The target was rat C-C motif chemokine 20: SNFDCCLTYTKNVYHHARNFVGFTTQMADEACDINAIIFHLKSKRSVCADPKQIWVKRILHLLSLRTKKM

The starting antibody Fv, numbered sequentially along each chain, was: VH: QVQLVQSGAEVKKPGASVKVSCKAFGYTSDDYLSHWVRQAPGQGLEWVGWILIYKGSTRYAQKFQGRVTMTRDTSISTAYMELSRLRSDDTAVYYCARKNVTEHTGEISWGQGTMVTVSS VL: DIQMTQSPSSVSASVGDRVTIACQASQYNHKSLNWYQQRPGKAPQLLIYAADVLESGVPSRFSGSGSGTDFTLTINSLQPEDFATYYCQQSYRSLLTFGGGTKLEIK

This is the structural model for those sequences.
Amino acid sequence: SNFDCCLTYTKNVYHHARNFVGFTTQMADEACDINAIIFHLKSKRSVCADPKQIWVKRILHLLSLRTKKM
Amino acid sequence: QVQLVQSGAEVKKPGASVKVSCKAFGYTSDDYLSHWVRQAPGQGLEWVGWILIYKGSTRYAQKFQGRVTMTRDTSISTAYMELSRLRSDDTAVYYCARKNVTEHTGEISWGQGTMVTVSS
Amino acid sequence: DIQMTQSPSSVSASVGDRVTIACQASQYNHKSLNWYQQRPGKAPQLLIYAADVLESGVPSRFSGSGSGTDFTLTINSLQPEDFATYYCQQSYRSLLTFGGGTKLEIK
Repeated sequence: SNFDCCLTYTKNVYHHARNFVGFTTQMADEACDINAIIFHLKSKRSVCADPKQIWVKRILHLLSLRTKKM
Repeated sequence: QVQLVQSGAEVKKPGASVKVSCKAFGYTSDDYLSHWVRQAPGQGLEWVGWILIYKGSTRYAQKFQGRVTMTRDTSISTAYMELSRLRSDDTAVYYCARKNVTEHTGEISWGQGTMVTVSS
Repeated sequence: DIQMTQSPSSVSASVGDRVTIACQASQYNHKSLNWYQQRPGKAPQLLIYAADVLESGVPSRFSGSGSGTDFTLTINSLQPEDFATYYCQQSYRSLLTFGGGTKLEIK
């Protein structure tokens, strides 16, 4: 990841988890003042995502299924 | 292609303030951080802080807390850094640098720098 | 604040040489380390992000490695245009810290 914390969210909507390798959960504090899901991509890029968005919850679910089948 | 153009060189006396501007050309998105980084003559890079253009929220290096204020005017795509109670050791080139905050693509745009000279 | 220790402060080398620059962070966190090149009179330019990913357009003779607190920039087969000062930079909890820089002089 090339972000240590998120300060806002992507406006993009992702429908598939194929390029996502995992995630980090950010809980708001003084320095990083929003809750966020930080998705990590195969390209080592990161995407800041709003935990309240349906597409975000969907990607998290898809990633959890991938882990269970391992 | 983003181009960042900074205001011109400034000469100030100790105790004064300086306000440097950084105008962005090339896009209308407010989804970026405007970092400010300074470099004293012959010295290394020193981070001053950032402003999140979308929200106007800021973060300052501890060294500058209480002396620096960063603002922006989204209607003219311009970020500002004001440094008060200037000392001779504030003499430096001040750079603005712009980075996307929602997806890292490796793109960083730097302004040309603004020389601020503080002398008695 | 996070502190970044960069070594050496300067190095002289010949065209074709391999040069290694080291950077040590005061905290073990993540791979948020970047490397910048700065030519005299110019703004810094990003070379490497996330410790080991080359920025677009950067020649393959540049490489980064490391994790935790110890990071390395390597330039293989040094070219005349590589004369510059190099900086490591880390981000932690939205704070940025730069290393002291390494001035690379080509003989």

All structures and binding effects here were computed, and only experiments could confirm them.

Round 1 tried VL His30Ser, at a CDR-L1 position with no steady target contact. Predicted affinity increased relative to the starting design, and this variant became the parent. The serine only grazed target Ser1, too little to explain the gain.

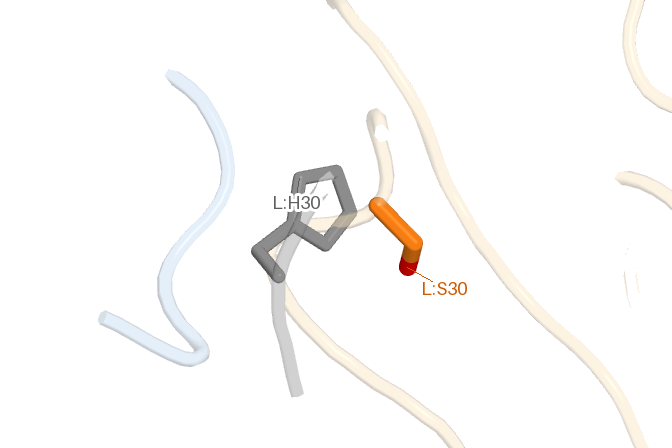
VL His30Ser, with the old side chain gray and the new one orange; target residues, blue in other close-ups, are too distant to appear. In every panel, a dashed line is a polar contact in that particular model; the text goes by what most predictions agree on, which may be fewer bonds.

Round 2 made VH Leu33Ile in CDR-H1, where the leucine rested against target Leu7. The edit seemed to leave predicted affinity intact and was not kept. Isoleucine only just reached Leu7, suggesting that a looser fit was tolerable here.

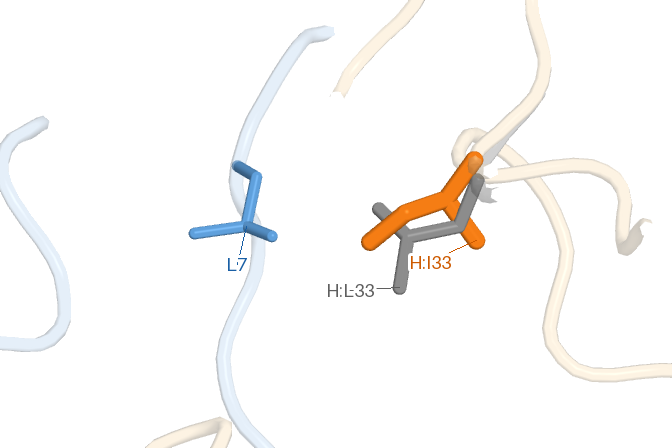
VH Leu33Ile beside target Leu7.

Round 3 tested VH Glu103Tyr in CDR-H3. The glutamate formed a salt bridge with target Arg45 and hydrogen bonds with Asn12 and Tyr14. The modelled grip neither tightened nor loosened, so the parent stayed. Tyrosine lay against target Asp4 and Cys5, while VH Glu107 took over the bridge to Arg45. That may have offset the losses, which included the bridge from VH Asp31 to target Lys11.

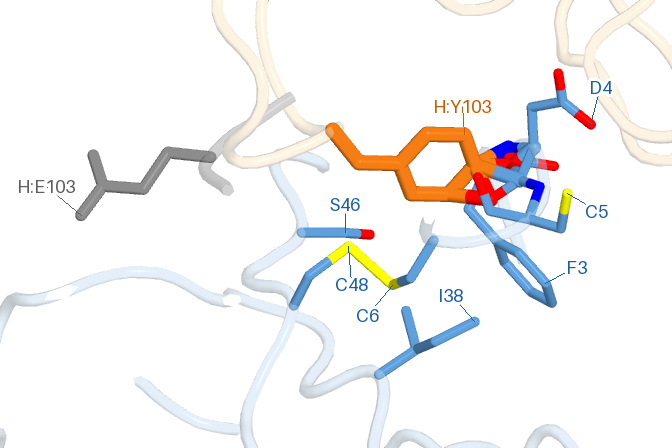
VH Glu103Tyr among target residues including Asp4, Cys5 and Ser46.

Round 4 introduced VL Ser91Lys in CDR-L3, where the serine lightly touched target Asp4. Predicted affinity fell sharply against the parent, and the edit was dropped. The variant could not be placed reliably. Lysine near an aspartate looks attractive, but there may have been too little room for it.

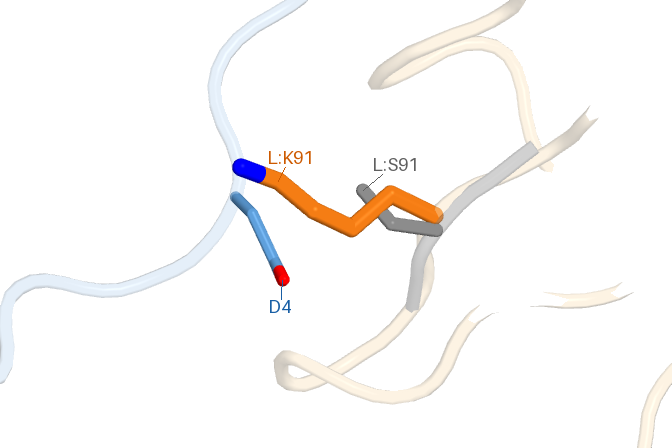
VL Ser91Lys overlaid on the parent's pose, with target Asp4.

Round 5 tried VL Arg93Trp. This CDR-L3 arginine formed a salt bridge with target Asp29, leaned on Ala31 and Cys32, and made a backbone hydrogen bond to Asp4. The edit seemed to diminish computed affinity and was discarded. Tryptophan covered target Cys5, Ala31 and Cys32, but that packing apparently could not replace the two polar interactions.

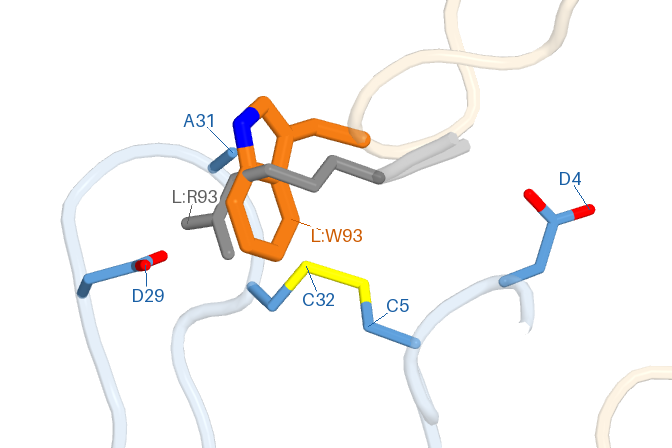
VL Arg93Trp with target Asp4, Cys5, Asp29, Ala31 and Cys32.

Round 6 moved next door with VL Tyr92Arg, replacing a tyrosine that brushed target Asp4. The predicted grip loosened, so tyrosine stayed. Arginine only skimmed target Glu30 and Ala31. VH Lys99 and VL Ser32 gained bonds to target Asp4, but VL Arg93 lost its own, and VL Asp52 and Val53 let go of target Lys44. The rearrangement probably cost more than it returned.

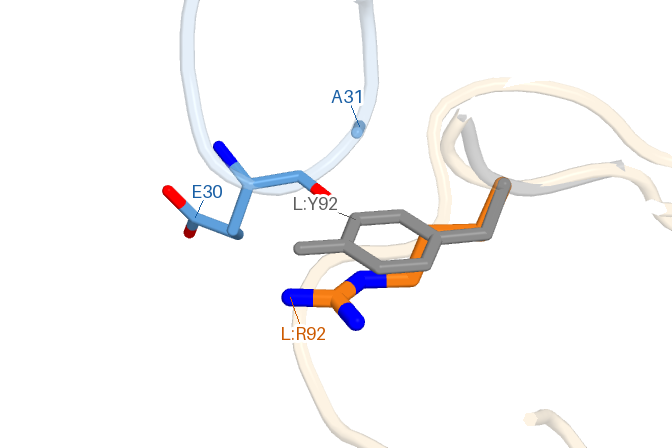
VL Tyr92Arg near target Glu30 and Ala31.

Round 7 made VL Asp52Arg in CDR-L2, where the aspartate formed a salt bridge with target Lys44. Computed affinity decreased, and the parent was retained. No dependable structure emerged, though replacing an attractive charge pair with two positive charges was a plausible cause.

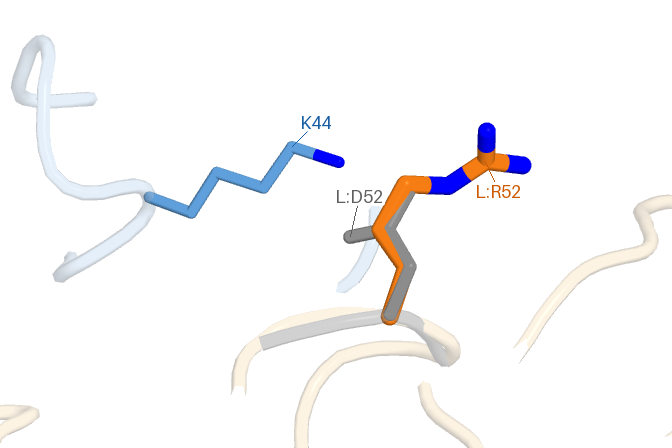
VL Asp52Arg overlaid on the parent's pose, with target Lys44.

Round 8 tested VL Val53Tyr, whose valine sat against the same target Lys44. The edit appeared to leave modelled affinity intact and was not adopted. Tyrosine kept that contact, so either side chain could presumably offer a surface for the lysine's hydrocarbon stem.

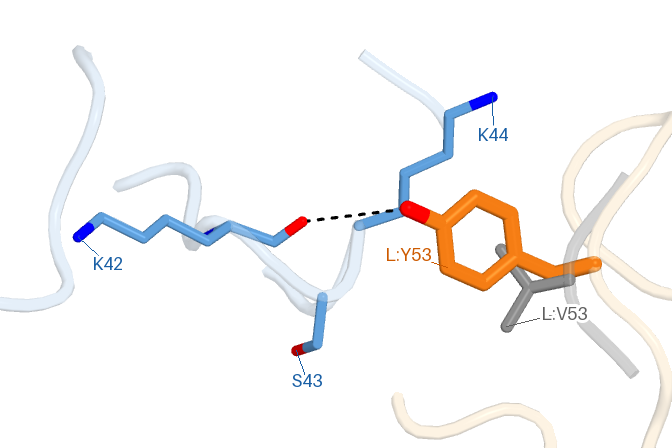
VL Val53Tyr beside target Lys42, Ser43 and Lys44.

Round 9 brought VH Val101Ala in CDR-H3, where valine pressed against target Thr8. The predicted grip tightened greatly, and this became the parent, with VL His30Ser carried along. Alanine made only faint contact with target Thr8 and Cys48. VH Leu52 and VL Ser94 now met target Leu7, although that serine lost its backbone bond to target Asp4. Removing a branched side chain may have let the surrounding loops settle better.

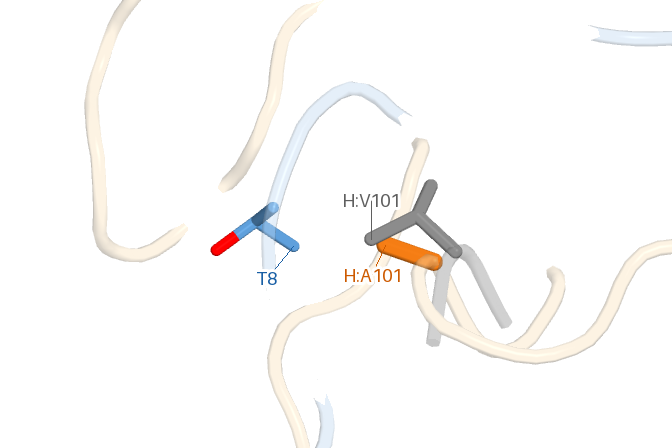
VH Val101Ala beside target Thr8.

Round 10 tried VL Ser32Leu in CDR-L1, where serine grazed target Phe3 and Asp4. Against the new parent, predicted affinity decreased steeply, and the edit was dropped. Leucine contacted target Asn2, while the salt bridges from VH Glu103 to target Arg45 and from VL Arg93 to target Asp29 disappeared. The added bulk probably disturbed the wider fit, despite a new bridge from VL Glu55 to target Arg45.

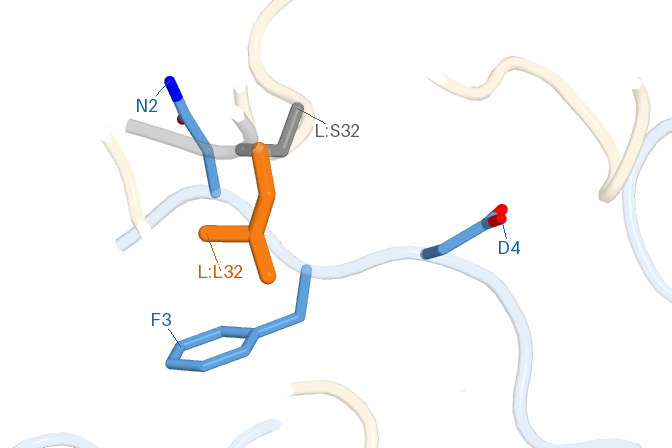
VL Ser32Leu with target Asn2, Phe3 and Asp4.

Round 11 made VL Ser91Gln. In this parent, the serine sat against target Asp4 and hydrogen-bonded to it. The edit seemed to diminish computed affinity severely and was rejected. Glutamine still touched Asp4 but made no hydrogen bond, and the binding pose shifted, separating VH Leu52 from target Leu7 and VH Arg59 from target Ala31. As with lysine, crowding was a likely cause.

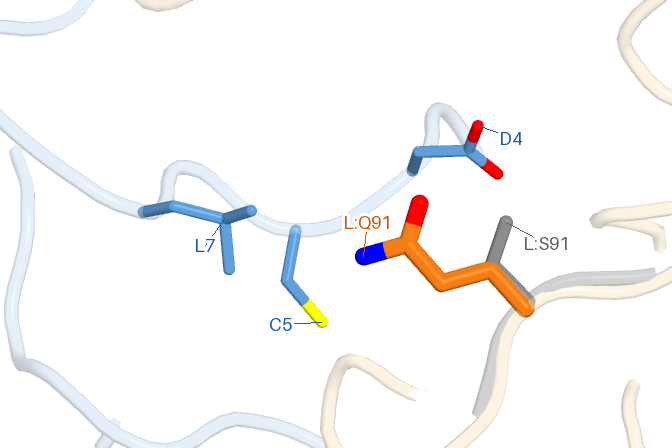
VL Ser91Gln with target Asp4, Cys5 and Leu7.

Round 12 tested VH His104Tyr in CDR-H3. The histidine lay against target Asp4 and Ser46 and shared a backbone-to-backbone hydrogen bond with the latter. The modelled grip neither tightened nor loosened, leaving the parent in place. The pose shifted and tyrosine met target Asn2 and Phe3, but the backbone bond survived and perhaps mattered more than the ring's identity.

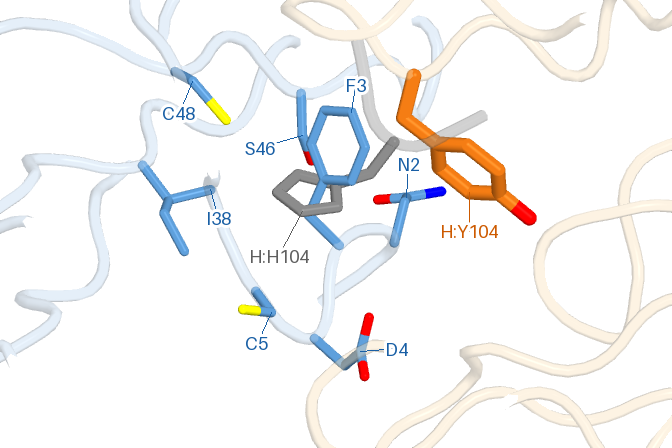
VH His104Tyr among target residues including Asn2, Phe3 and Ser46.

Round 13 tried VH His104Ala, removing that same ring from beside target Asp4 and Ser46. Predicted affinity was maintained, and the parent again stayed. Alanine contacted target Ile38 and kept a backbone bond to Ser46, while VH Ala101 and Thr105 gained backbone bonds to target Thr8 and Ser46, respectively. This too suggested a position that worked mainly through its backbone.

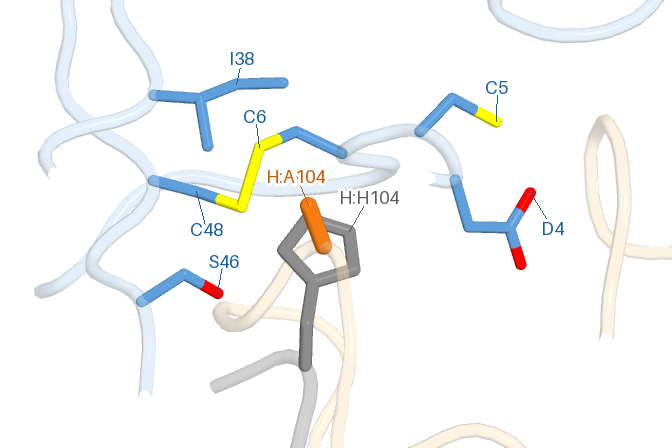
VH His104Ala among target residues including Asp4, Ile38 and Ser46.

Round 14 made VL Ser91Gly, deleting the side chain of the serine bonded to target Asp4. The edit seemed to leave predicted affinity intact and was not carried forward. Glycine retained only a glancing contact with Asp4. Taken with lysine and glutamine, this implied that smallness mattered more than the hydrogen bond.

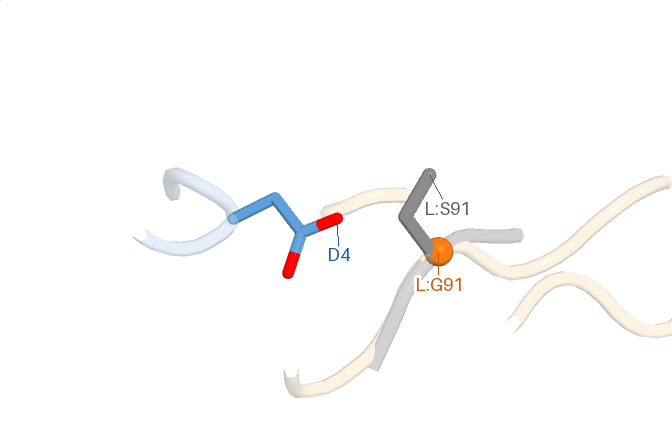
VL Ser91Gly beside target Asp4.

Round 15 introduced VH Thr102Leu. This CDR-H3 threonine nestled against target Thr8, Tyr9 and Thr10, and its backbone paired with that of Cys48. The computed grip loosened greatly, so threonine stayed. Leucine preserved the backbone bond but, of those three loop residues, held only Thr10. The site apparently suited threonine's compact, partly polar shape.

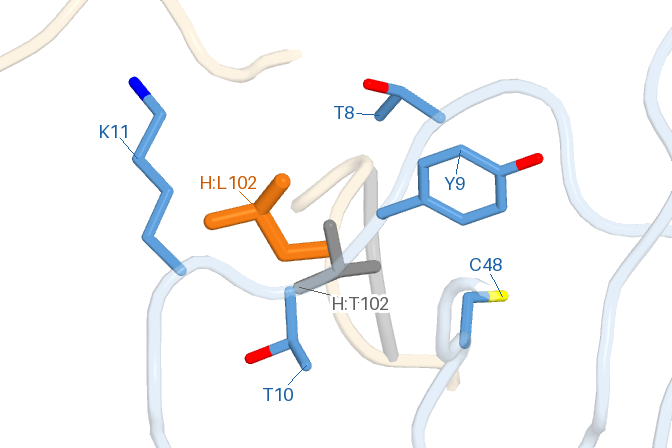
VH Thr102Leu with target Thr8, Tyr9, Thr10, Lys11 and Cys48.

Round 16 tested VL Arg93Asn, where the arginine now bridged to target Asp29 and rested on Ala31. Predicted affinity fell far below the parent's, and the edit was discarded. Asparagine made only a backbone bond to target Asp4, while VH Arg59 lost target Ala31 and VL Ser94 lost target Leu7. Both replacements for this arginine gave up the salt bridge, and asparagine also gave up the packing, suggesting that charge and reach each contributed.

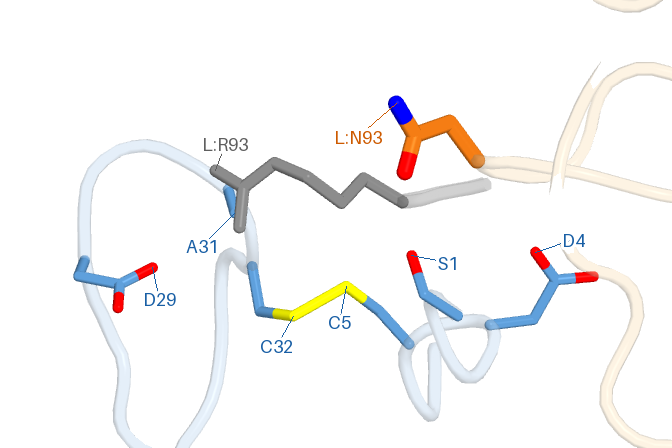
VL Arg93Asn among target residues including Asp4, Asp29 and Ala31.

Round 17 tried VL Ser94Met in CDR-L3, where serine touched target Leu7. The edit appeared to leave computed affinity intact and was not kept. Methionine reached both Asp4 and Leu7 on the target, but VH Leu33 lost its contact with that leucine and VL Asp52 lost its bridge to target Lys44. Gains and losses may have cancelled.

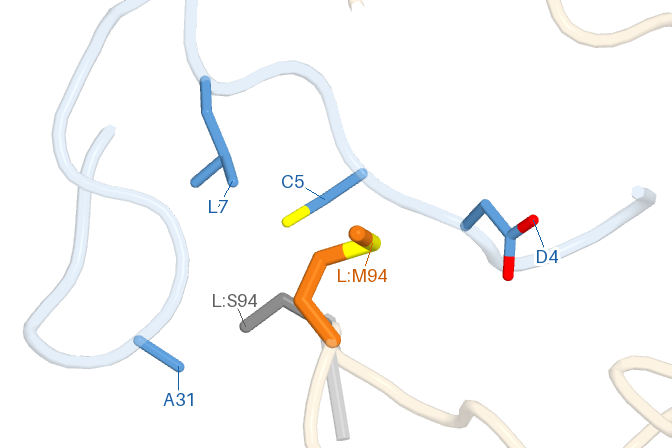
VL Ser94Met with target Asp4, Cys5, Leu7 and Ala31.

Round 18 made VH Tyr54Ser in CDR-H2, where tyrosine had no consistent target contact. The predicted grip tightened, and the edit was kept. The new serine had no consistent contact either, while VL Ser94 traded its contact with target Leu7 for a backbone bond to Asp4. These contacts did not explain the improvement.

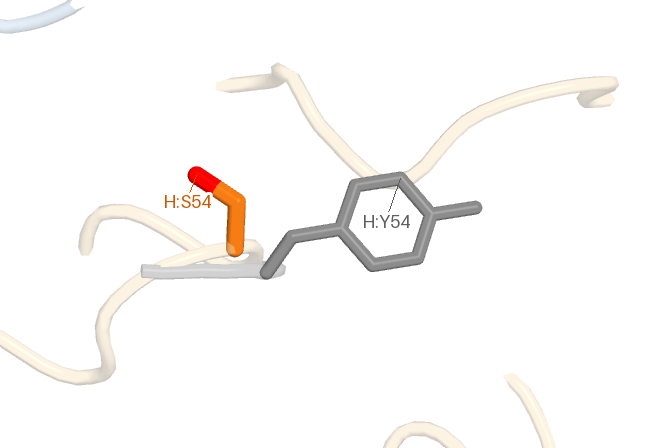
VH Tyr54Ser, with no target residue near enough to be drawn.

The best design overall combined VH Tyr54Ser/Val101Ala with VL His30Ser and was predicted to bind far better than the start, with a confidently modelled interface: VH: QVQLVQSGAEVKKPGASVKVSCKAFGYTSDDYLSHWVRQAPGQGLEWVGWILISKGSTRYAQKFQGRVTMTRDTSISTAYMELSRLRSDDTAVYYCARKNATEHTGEISWGQGTMVTVSS VL: DIQMTQSPSSVSASVGDRVTIACQASQYNSKSLNWYQQRPGKAPQLLIYAADVLESGVPSRFSGSGSGTDFTLTINSLQPEDFATYYCQQSYRSLLTFGGGTKLEIK

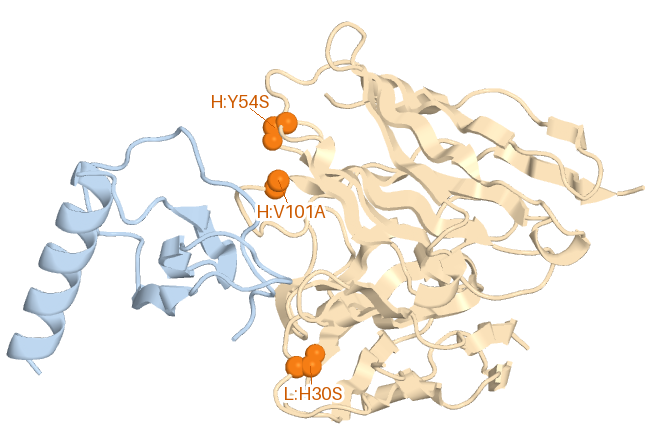
The whole final complex, with the target pale blue, the binder pale orange, and VH Tyr54Ser/Val101Ala and VL His30Ser as orange spheres.

For this target, the predictions favored a CDR-H3 whose backbone paired with the strand carrying target Ser46 and Cys48. VH Thr102 supplied a compact side chain against target Thr8 to Thr10, alanine suited VH position 101 much better than valine, and VH positions 103 and 104 tolerated the replacements tried. Nearby, VH Leu33, Trp50 and Leu52 gave target Leu7 a hydrophobic surface.

They also favored matched charges, particularly the long, positive VL Arg93 facing target Asp29 and the acidic VL Asp52 facing target Lys44. The bridges from VH Asp31 to target Lys11 and from VH Glu103 to target Arg45 were present but looked more replaceable. Around target Asp4, small residues fared best: serine at VL position 32, and serine or glycine at VL position 91. Serine was also preferred at the peripheral VL position 30 and VH position 54, for unclear reasons. By these predictions, the things to avoid were longer side chains at VL positions 32 and 91 or VH position 102, arginine at VL positions 52 or 92, and giving up VL Arg93.